# A minibinder against the UPF0102 protein BURKHO8Y_240212

The starting design was a 65-residue minibinder with three strands and a helix, lying across a strand edge and a neighbouring helix of its target. That target was the UPF0102 protein BURKHO8Y_240212 from Burkholderiales, or possibly one domain of it.

Target sequence: MSKSLGDAFEAHALHYLERQRMRLVARNVRCRGGEIDLVMMDERGALVFVEVRARKGRGFADAATSIGVTKRERLVRAAQHYLATWRGALPACRFDVIAFDAGRIRWLPDAFRADES

Starting design: QRIFRIKVVLKLKAEQVGEDVYKLTVDYILEDGKEGELVMEFLTKKDVLEEKAEVINNHIVKEVQ

Predicted complex (target, then binder):
């Protein structure tokens, strides 16, 4: 996926989540072996780590049904590094997915847990 | 869930990459001795970004002392 096309999907996801009364905290968080597209704060003060997914052309498997183990590990790693810079009591955290598939946007709150066991 | 703790900050860099878009790069060593780097973007004004970078740096320095 080209950078400019991916940026457009991320911007769309950001605006969608803002309409759900969330606010942006940071975006494009990267560390070695990890990345998070958007870090949002919900109305209750929870940090929401968001993965934005989009598919080109025809859909393959449903882009929103699951995130592979490697991608979950990358999201968790980036979240751990991000939280190392957090001052004060740690807020509640969750991982959400925004999927663009066949011209539709789907929001999957709490799509997976960091503790896989 | 496991939380990393930063032992020392090696580098803090903030740069403007767009209108009201700033990139912050933090290089550090964790308490287990591993090196880390975090890069992120903020949609914010420069003075707010500098305050965030200062808070991060001061937090880590106090934790080490």
């Amino acid at each position: 996926m080209s950078k400019s096309l991916g940026d457009a999907f991320e911007a769309h996801a950001l605006h969608y989540l803002e309409r759900q009364r969330m606010r942006l905290v940071a975006r494009n968080v990267r560390c070695r072996g990890g990345e998070i597209d958007l870090v949002m704060m919900d109305e209750r003060g929870a940090l929401v780590f968001v993965e934005v997914r989009a598919r080109k052309g025809r859909g393959f498997a449903d882009a929103a049904t699951s995130i592979g183990v490697t991608k979950r590990e990358r999201l968790v790693r980036a979240a751990q590094h991000y939280l190392a810079t957090w001052r004060g009591a740690l807020p509640a955290c969750r991982f959400d997915v925004i999927a663009f598939d066949a011209g539709r946007i789907r929001w999957l709150p709490d799509a997976f847990r960091a503790d896989e066991s | 869930q496991r939380i990393f703790r930063i032992k020392v900050v090696l580098k803090l860099k903030a740069e403007q990459v767009g209108e009201d878009v700033y990139k912050l790069t933090v290089d550090y060593i964790l308490e287990d001795g591993k090196e880390g780097e975090l890069v992120m973007e903020f949609l914010t004004k420069k003075d707010v970004l500098e305050e965030k970078a200062e808070v991060i740096n001061n937090h880590i320095v106090k934790e080490v002392q």

All structures and outcomes here are model predictions, and none was checked by experiment.

The binder's third strand paired with the target through backbone hydrogen bonds, Val39 to target Arg30 and Glu41 to target Arg27. Glu41 also formed a salt bridge with that arginine and a hydrogen bond to target Asn28. Around it, binder Leu38, Met40, Phe42 and Leu43 covered a largely nonpolar surface including target Leu24, Val25, Ala26, Val29 and Tyr82.

Against the target helix, binder Arg2 made a backbone hydrogen bond to Gln80, while binder Phe4 and Ile6 rested on the helix's Gln80, His81 and Ala84. Binder Tyr28 hydrogen-bonded to target His81, and binder Val55 and Lys62 lay near target Arg87.

Each round applied several substitutions to the working design, meaning the best one up to that point.

## The paired strand and the N-terminal loop

Round 1 made Ile3→Val, Phe4→Trp, Val21→Leu and Glu41→Asp. The resulting complex was predicted to be much looser than with the working design. Trp4 kept the contacts of Phe4 with target Gln80 and His81, and positions 3 and 21 contributed little before or after. The shorter Asp41 preserved the backbone pairing, but its salt bridge went to target Arg30 instead of Arg27. Glutamate's reach may therefore matter, although the bulkier tryptophan could share the blame.

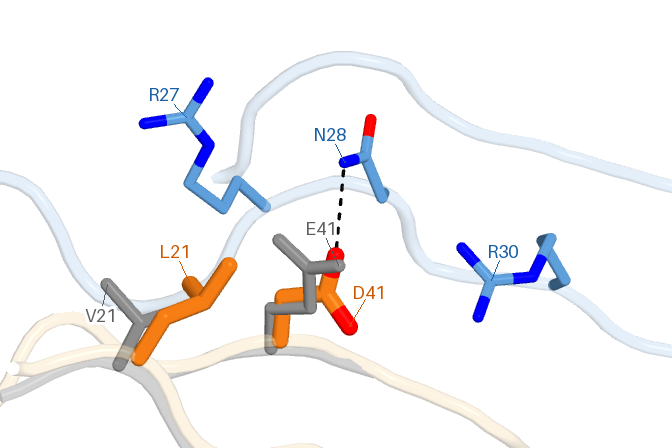
Glu41→Asp and Val21→Leu, with old side chains in gray, new ones in orange and target Arg27, Asn28 and Arg30 in blue. Throughout, dashed lines are the polar contacts of just the one model drawn; only those that persist from model to model count as bonds in the text.

Round 2 combined Arg2→Thr, Ile6→Phe, Leu30→Met and Gly36→Ala, and the predicted result was a setback. Thr2 retained the backbone bond to target Gln80, Phe6 still sat on target Ala84, and Met30 and Ala36 only grazed target His81. The losses came elsewhere: binder Leu38 left target Val29 and Tyr82, and binder Met40 left target Ala26. The added bulk may have shifted the third strand.

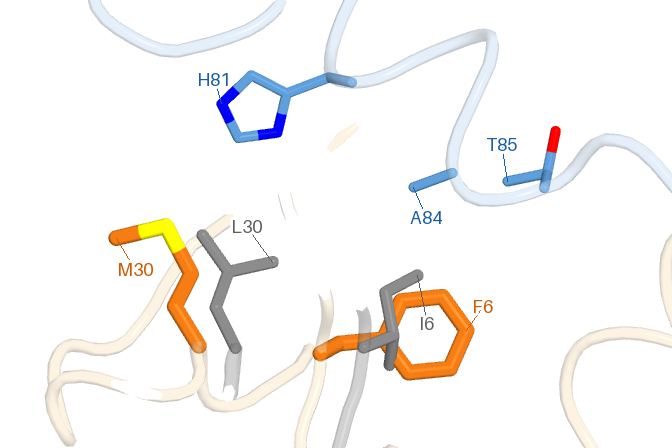
Ile6→Phe and Leu30→Met near target His81, Ala84 and Thr85.

For the round 3 variant, with Met40→Arg, Phe42→Arg, Leu43→Ile and Val55→Asp, we expected far weaker binding than the working design's. The model could not place it reliably. Met40 and Phe42 had covered target Val25, Ala26, Val29 and Tyr82, where charged groups would be costly to bury. The new arginines would also bring positive charge to an already arginine-rich edge.

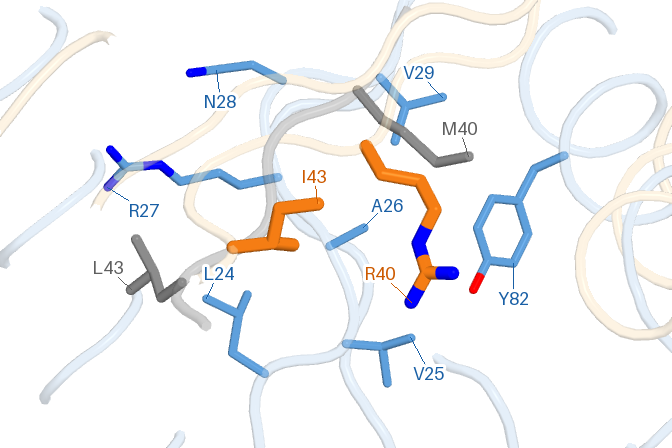
Met40→Arg and Leu43→Ile, overlaid on the earlier design's pose, with target Leu24 through Val29 and Tyr82.

Round 4 introduced Ile3→Val, Phe4→Glu and Glu41→Gln. This complex, too, was predicted to be much looser, and no dependable binding position emerged. Glutamine has glutamate's length but cannot form the salt bridge to target Arg27. Glu4 meanwhile removed the ring that had lain on target Gln80 and His81, so both sides of the interface were plausibly affected.

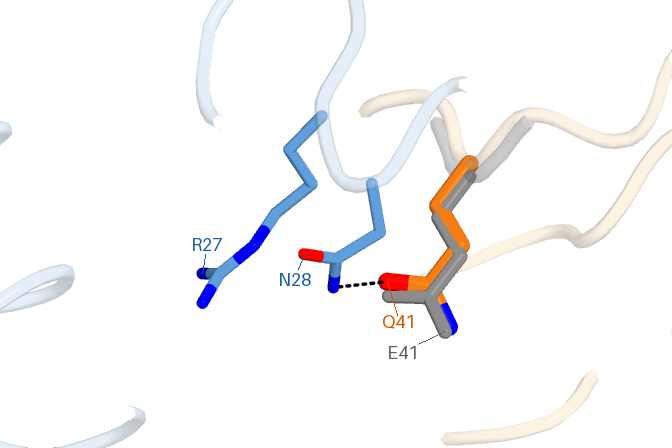
Glu41→Gln beside target Arg27 and Asn28.

## The binder's helix and sheet around the contact face

Round 5 placed Leu49→Ile, Ala53→Leu and Glu54→Lys in the binder's helix. The prediction was an improvement, and this became the working design. None of these positions touched the target steadily before or after, and binder Glu41 even stopped packing against target Asn28. The contacts did not explain the gain; better packing within the binder is one possibility.

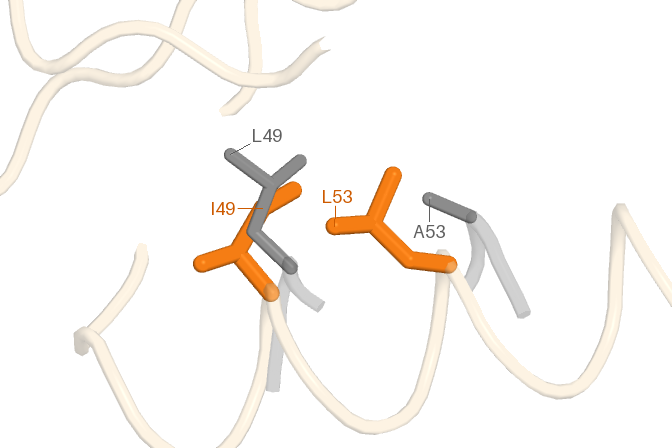
Leu49→Ile and Ala53→Leu, with no target residue close enough to draw.

With Lys11→Tyr, Lys13→Val and Ile60→Tyr in round 6, expected binding was on par with the working design's, which stayed in place. Positions 11 and 13 made no lasting target contact. Ile60 had rested on target Thr85, whereas Tyr60 only brushed target Ala84 and Arg87. Binder Ile6 picked up Thr85 while binder Ile3 lost target Leu83, so the changes may have roughly cancelled.

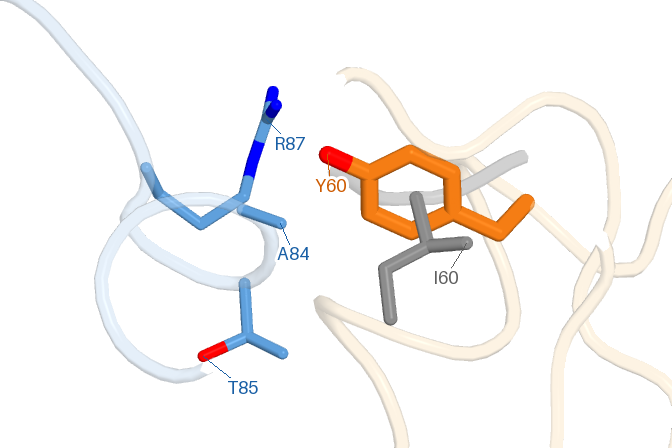
Ile60→Tyr near target Ala84, Thr85 and Arg87.

Round 7 brought Tyr28→Asn, Glu37→Asp and Glu41→Ala. The modelled complex was far looser than with the working design, and its arrangement was uncertain. Glu37 had been peripheral, but the other substitutions removed the tyrosine that bonded to target His81 and the carboxylate that engaged target Arg27 and Asn28. Losing these polar anchors together was the likely cause.

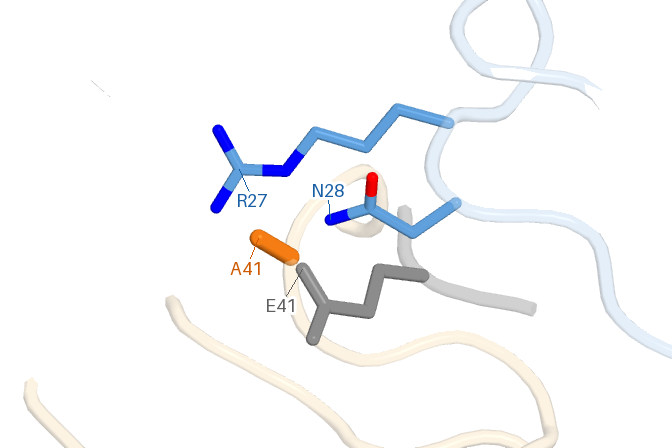
Glu41→Ala, superposed on the earlier design's pose, beside target Arg27 and Asn28.

Round 8 made Val8→Lys, Lys13→Val, Tyr22→Trp and Val26→Leu in the first two strands. This was a predicted improvement, and all four were carried forward. Only Leu26 reached the target, lightly touching its Thr85, while binder Leu38 lost contact with target Val29. These small changes hardly accounted for the result. Valine suits strands and may have steadied the sheet, but Lys13→Val had also been part of the neutral round 6.

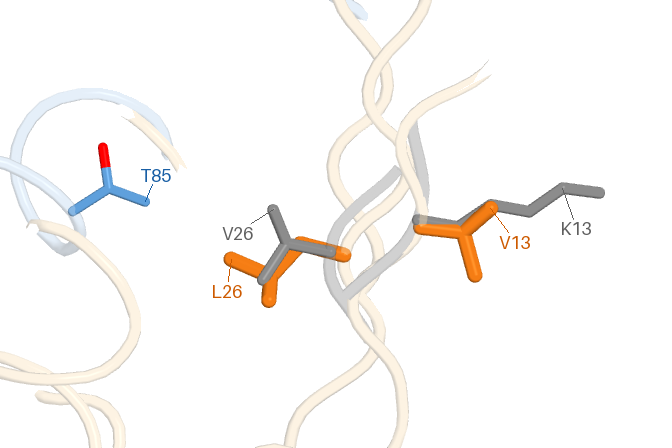
Val26→Leu and Lys13→Val, shown with target Thr85.

## The target's strand edge and His81

For Leu30→Gln, Glu41→Pro and Phe42→Gln in round 9, we expected much weaker binding than the working design's. No trustworthy complex was obtained. Proline lacks both the backbone NH used in strand pairing and the charge that had met target Arg27. Gln42 also replaced the ring over target Val25 and Ala26 with a polar group. Leu30 had only skimmed target His81.

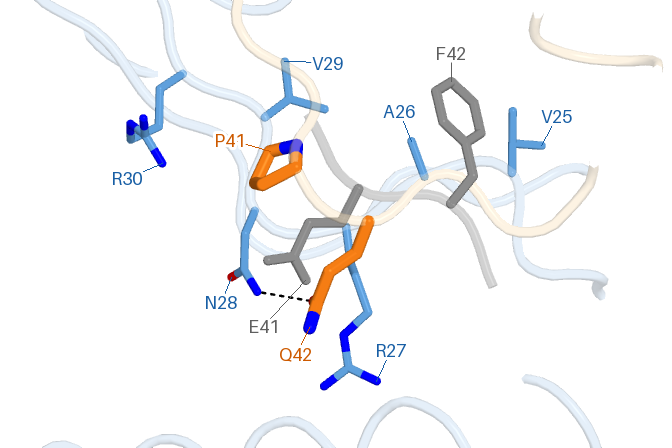
Glu41→Pro and Phe42→Gln along target Val25 through Arg30.

Round 10 combined Ile3→Ser, Phe4→Ser, Glu41→Asn and Leu43→Val, giving a complex predicted to be far looser. The serines gave up the packing of Ile3 on target Leu83 and Leu90 and of Phe4 on target Gln80 and His81. Binder Arg2 also lost its bond to Gln80. Asn41 kept the backbone pairing but neither the salt bridge nor the bond to target Asn28, and Val43 reached target Leu24 but no longer Arg27. Backbone pairing apparently could not make up for these losses.

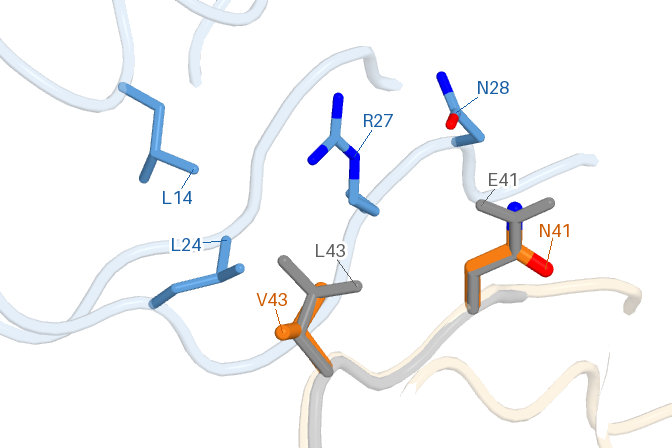
Glu41→Asn and Leu43→Val with target Leu14, Leu24, Arg27 and Asn28.

Round 11, with Tyr28→Ser, Leu38→Met, Phe42→Thr and Leu43→Met, was a large predicted setback. The variant could not be positioned with confidence. The methionines preserved nonpolar character, but serine was probably too short to reach target His81, and threonine offered much less surface to target Val25 and Ala26 than the ring had.

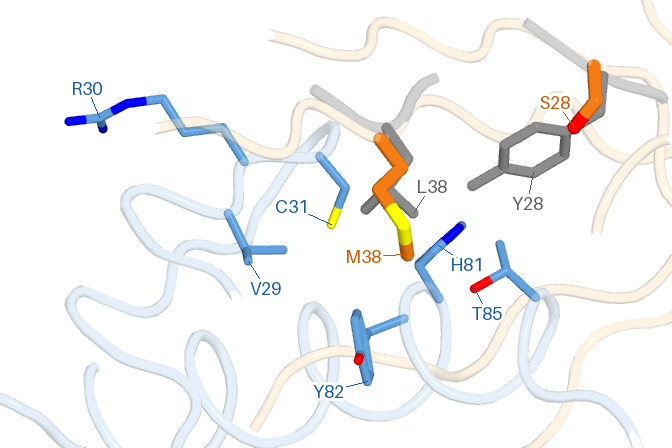
Leu38→Met and Tyr28→Ser, laid onto the earlier design's pose, near target Val29, His81 and Tyr82.

The round 12 variant carried Phe4→Tyr, Tyr28→Ser, Leu43→Val and His59→Tyr, and we expected it to bind more weakly than the working design. Tyr4 and Val43 kept their predecessors' partners, but Ser28 lost target His81. His59 had hydrogen-bonded to the backbone of target Ala84 and leaned on target Thr85 and Arg87; Tyr59 kept only Arg87. The missing hydrogen bonds offered a plausible explanation. Since this variant still docked, Tyr28→Ser alone probably did not account for round 11.

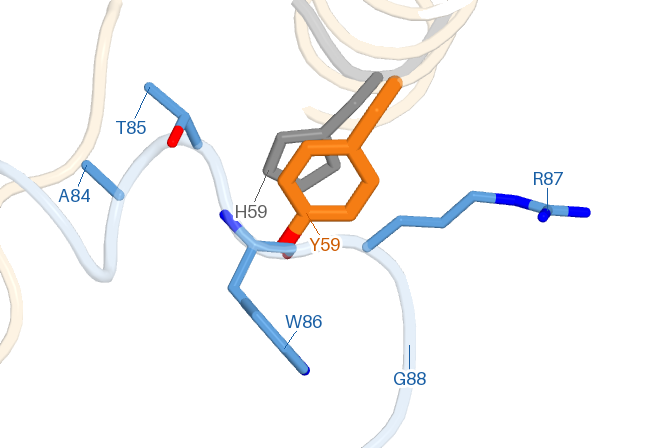
His59→Tyr beside target Ala84 through Gly88.

## The patch around target Val29 and Tyr82

Round 13 made Arg2→Lys, Leu38→Glu, Met40→Phe and Glu41→Asp. The complex was predicted to be much looser, with no reliable placement. Glu38 put a charge where leucine had packed against target His81. Phe40 replaced a flexible chain over target Val29 and Tyr82 with a rigid ring that may not have fitted. Asp41 repeated the shortening seen in round 1.

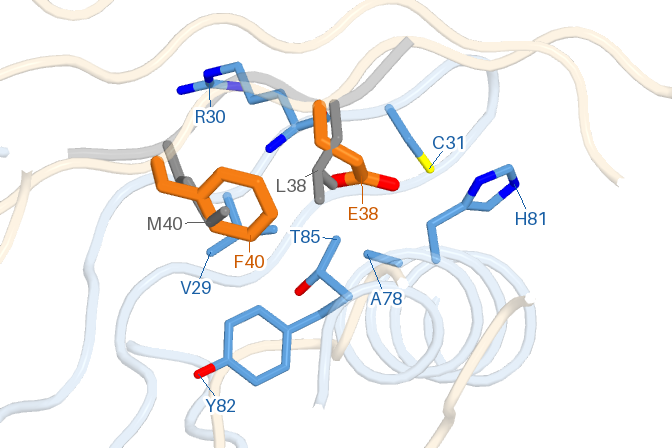
Leu38→Glu and Met40→Phe, overlaid on the earlier design's pose, near target Val29, His81 and Tyr82.

Round 14 tried Tyr28→Phe, Met40→Gln, Phe42→Asn and Leu43→Phe, for a large predicted setback. Phe28 still lay against target His81 but had no hydroxyl to bond with it. Gln40 and Phe43 kept the earlier contacts, although an amide probably suited target Val29 and Tyr82 less well than methionine. Asn42 lost target Ala26 and scarcely reached target Val25, and binder Arg2 lost its bond to target Gln80.

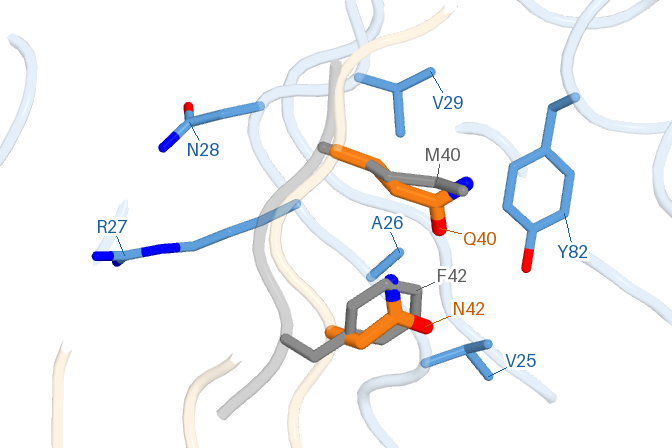
Met40→Gln and Phe42→Asn with target Val25 through Val29 and Tyr82.

For round 15, with Lys11→Tyr, Gln16→Lys, Lys23→Arg and Ile56→Leu, we expected stronger binding than the working design's, and the variant took its place. None of the new side chains held a target contact, and only Ile56 had previously grazed target Thr85. Elsewhere, binder Ile6, Leu38 and Met40 gained packing on target Thr85, Val29 and Ala26, respectively. Binder Val55 left target Arg87, and binder Tyr28 stopped packing on target His81 but kept its hydrogen bond. The benefit may have come indirectly, from a small reseating of the binder.

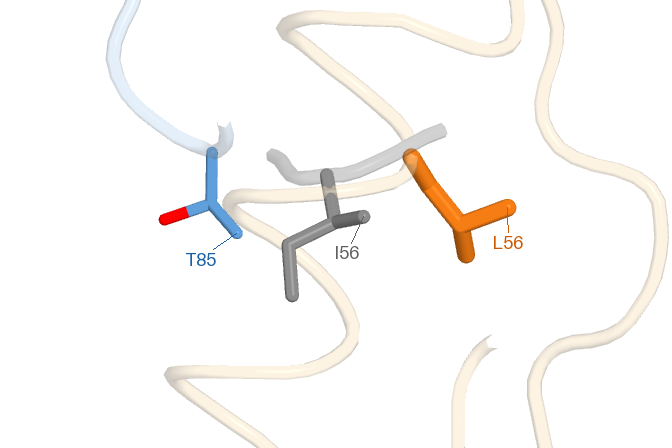
Ile56→Leu near target Thr85.

Round 16 introduced Tyr28→Phe, Glu37→Tyr and Leu43→Ile, and the modelled complex was looser than with the working design. Phe28 traded the hydrogen bond to target His81 for packing, Tyr37 remained peripheral, and Ile43 kept target Leu24 and Arg27. Binder Ile3 and Leu56 gained contacts on the target helix. However, as in round 2, binder Leu38 left target Val29 and Tyr82 and binder Met40 left target Ala26. That loosening, or the missing hydroxyl, may have outweighed the gains.

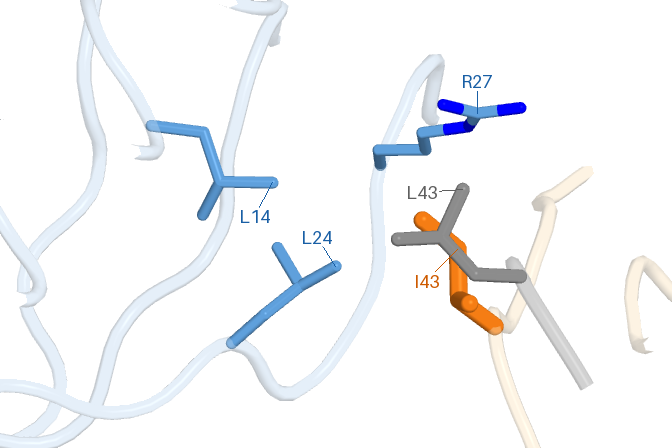
Leu43→Ile with target Leu14, Leu24 and Arg27.

Round 17 combined Tyr28→Leu, Leu38→Val and Asn57→Thr. The prediction was a large setback, with no well-defined complex. Leu28 could not hydrogen-bond to target His81, and the shorter Val38 probably could not span target Val29, His81 and Tyr82 as leucine had. Asn57 had made only glancing contact with target Arg87.

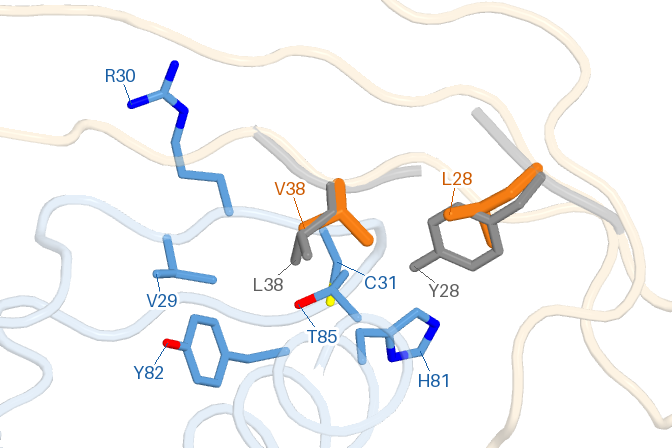
Leu38→Val and Tyr28→Leu near target Val29, His81 and Tyr82.

With Ile3→Tyr, Leu38→Asn, Met40→Asn and Val55→His in round 18, expected binding was far weaker than the working design's. The model again found no convincing placement. Short polar amides replaced the side chains that had together covered target Ala26, Val29, His81 and Tyr82, probably leaving that patch poorly filled. Ile3 had also packed on target Leu90, while Val55 had only brushed target Thr85.

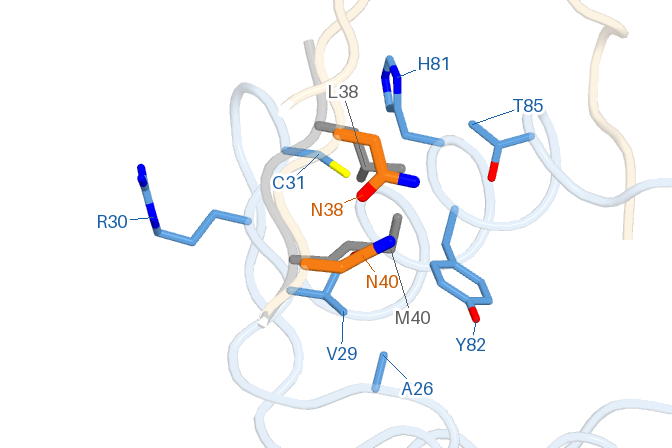
Leu38→Asn and Met40→Asn with target Ala26, Val29, His81 and Tyr82.

## The whole interface

The best design was the one from round 15, which also carried the substitutions of rounds 5 and 8. It had a confidently modelled interface and was predicted to bind far better than the starting design.

Final design: QRIFRIKKVLYLVAEKVGEDVWRLTLDYILEDGKEGELVMEFLTKKDVIEEKLKVLNNHIVKEVQ

All its substitutions lay outside the main contacts. The original strand pairing survived, and in the binder's helix Asn58 hydrogen-bonded to the backbone of target Thr85, and His59 to that of target Ala84 and Thr85.

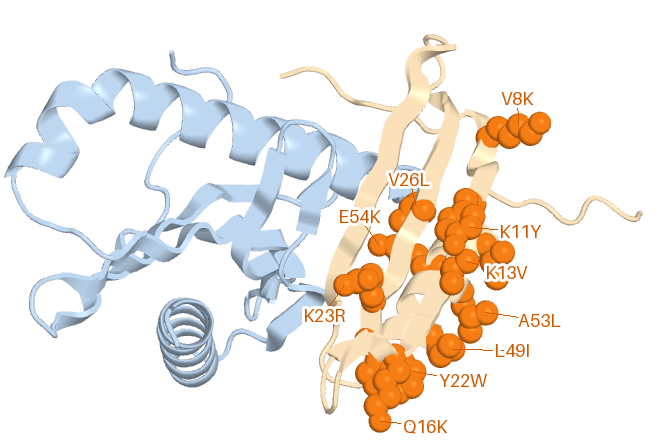
The final complex, with the target in pale blue, the binder in pale orange and side chains that differ from the start as orange spheres.

Because substitutions always came in groups, the preferences at individual positions remain inferences. The predictions favored a binder strand paired with target Arg27 and Arg30, with glutamate at binder position 41 to reach target Arg27 and Asn28. Every variant that shortened or neutralized that side chain fared much worse. They also favored nonpolar side chains of the original shapes at binder Leu38, Met40, Phe42 and Leu43, covering target Leu24, Ala26, Val29 and Tyr82.

Along the target helix, the predictions favored binder Phe4 against Gln80 and His81, the hydroxyl of binder Tyr28 bonded to His81, and binder His59 bonded to the backbone at the helix's end. They argued against polar or charged groups on the nonpolar patch, proline in the paired strand, and assuming that a similar side chain would serve at these anchors. The predicted gains came from keeping that face intact and varying the binder around it.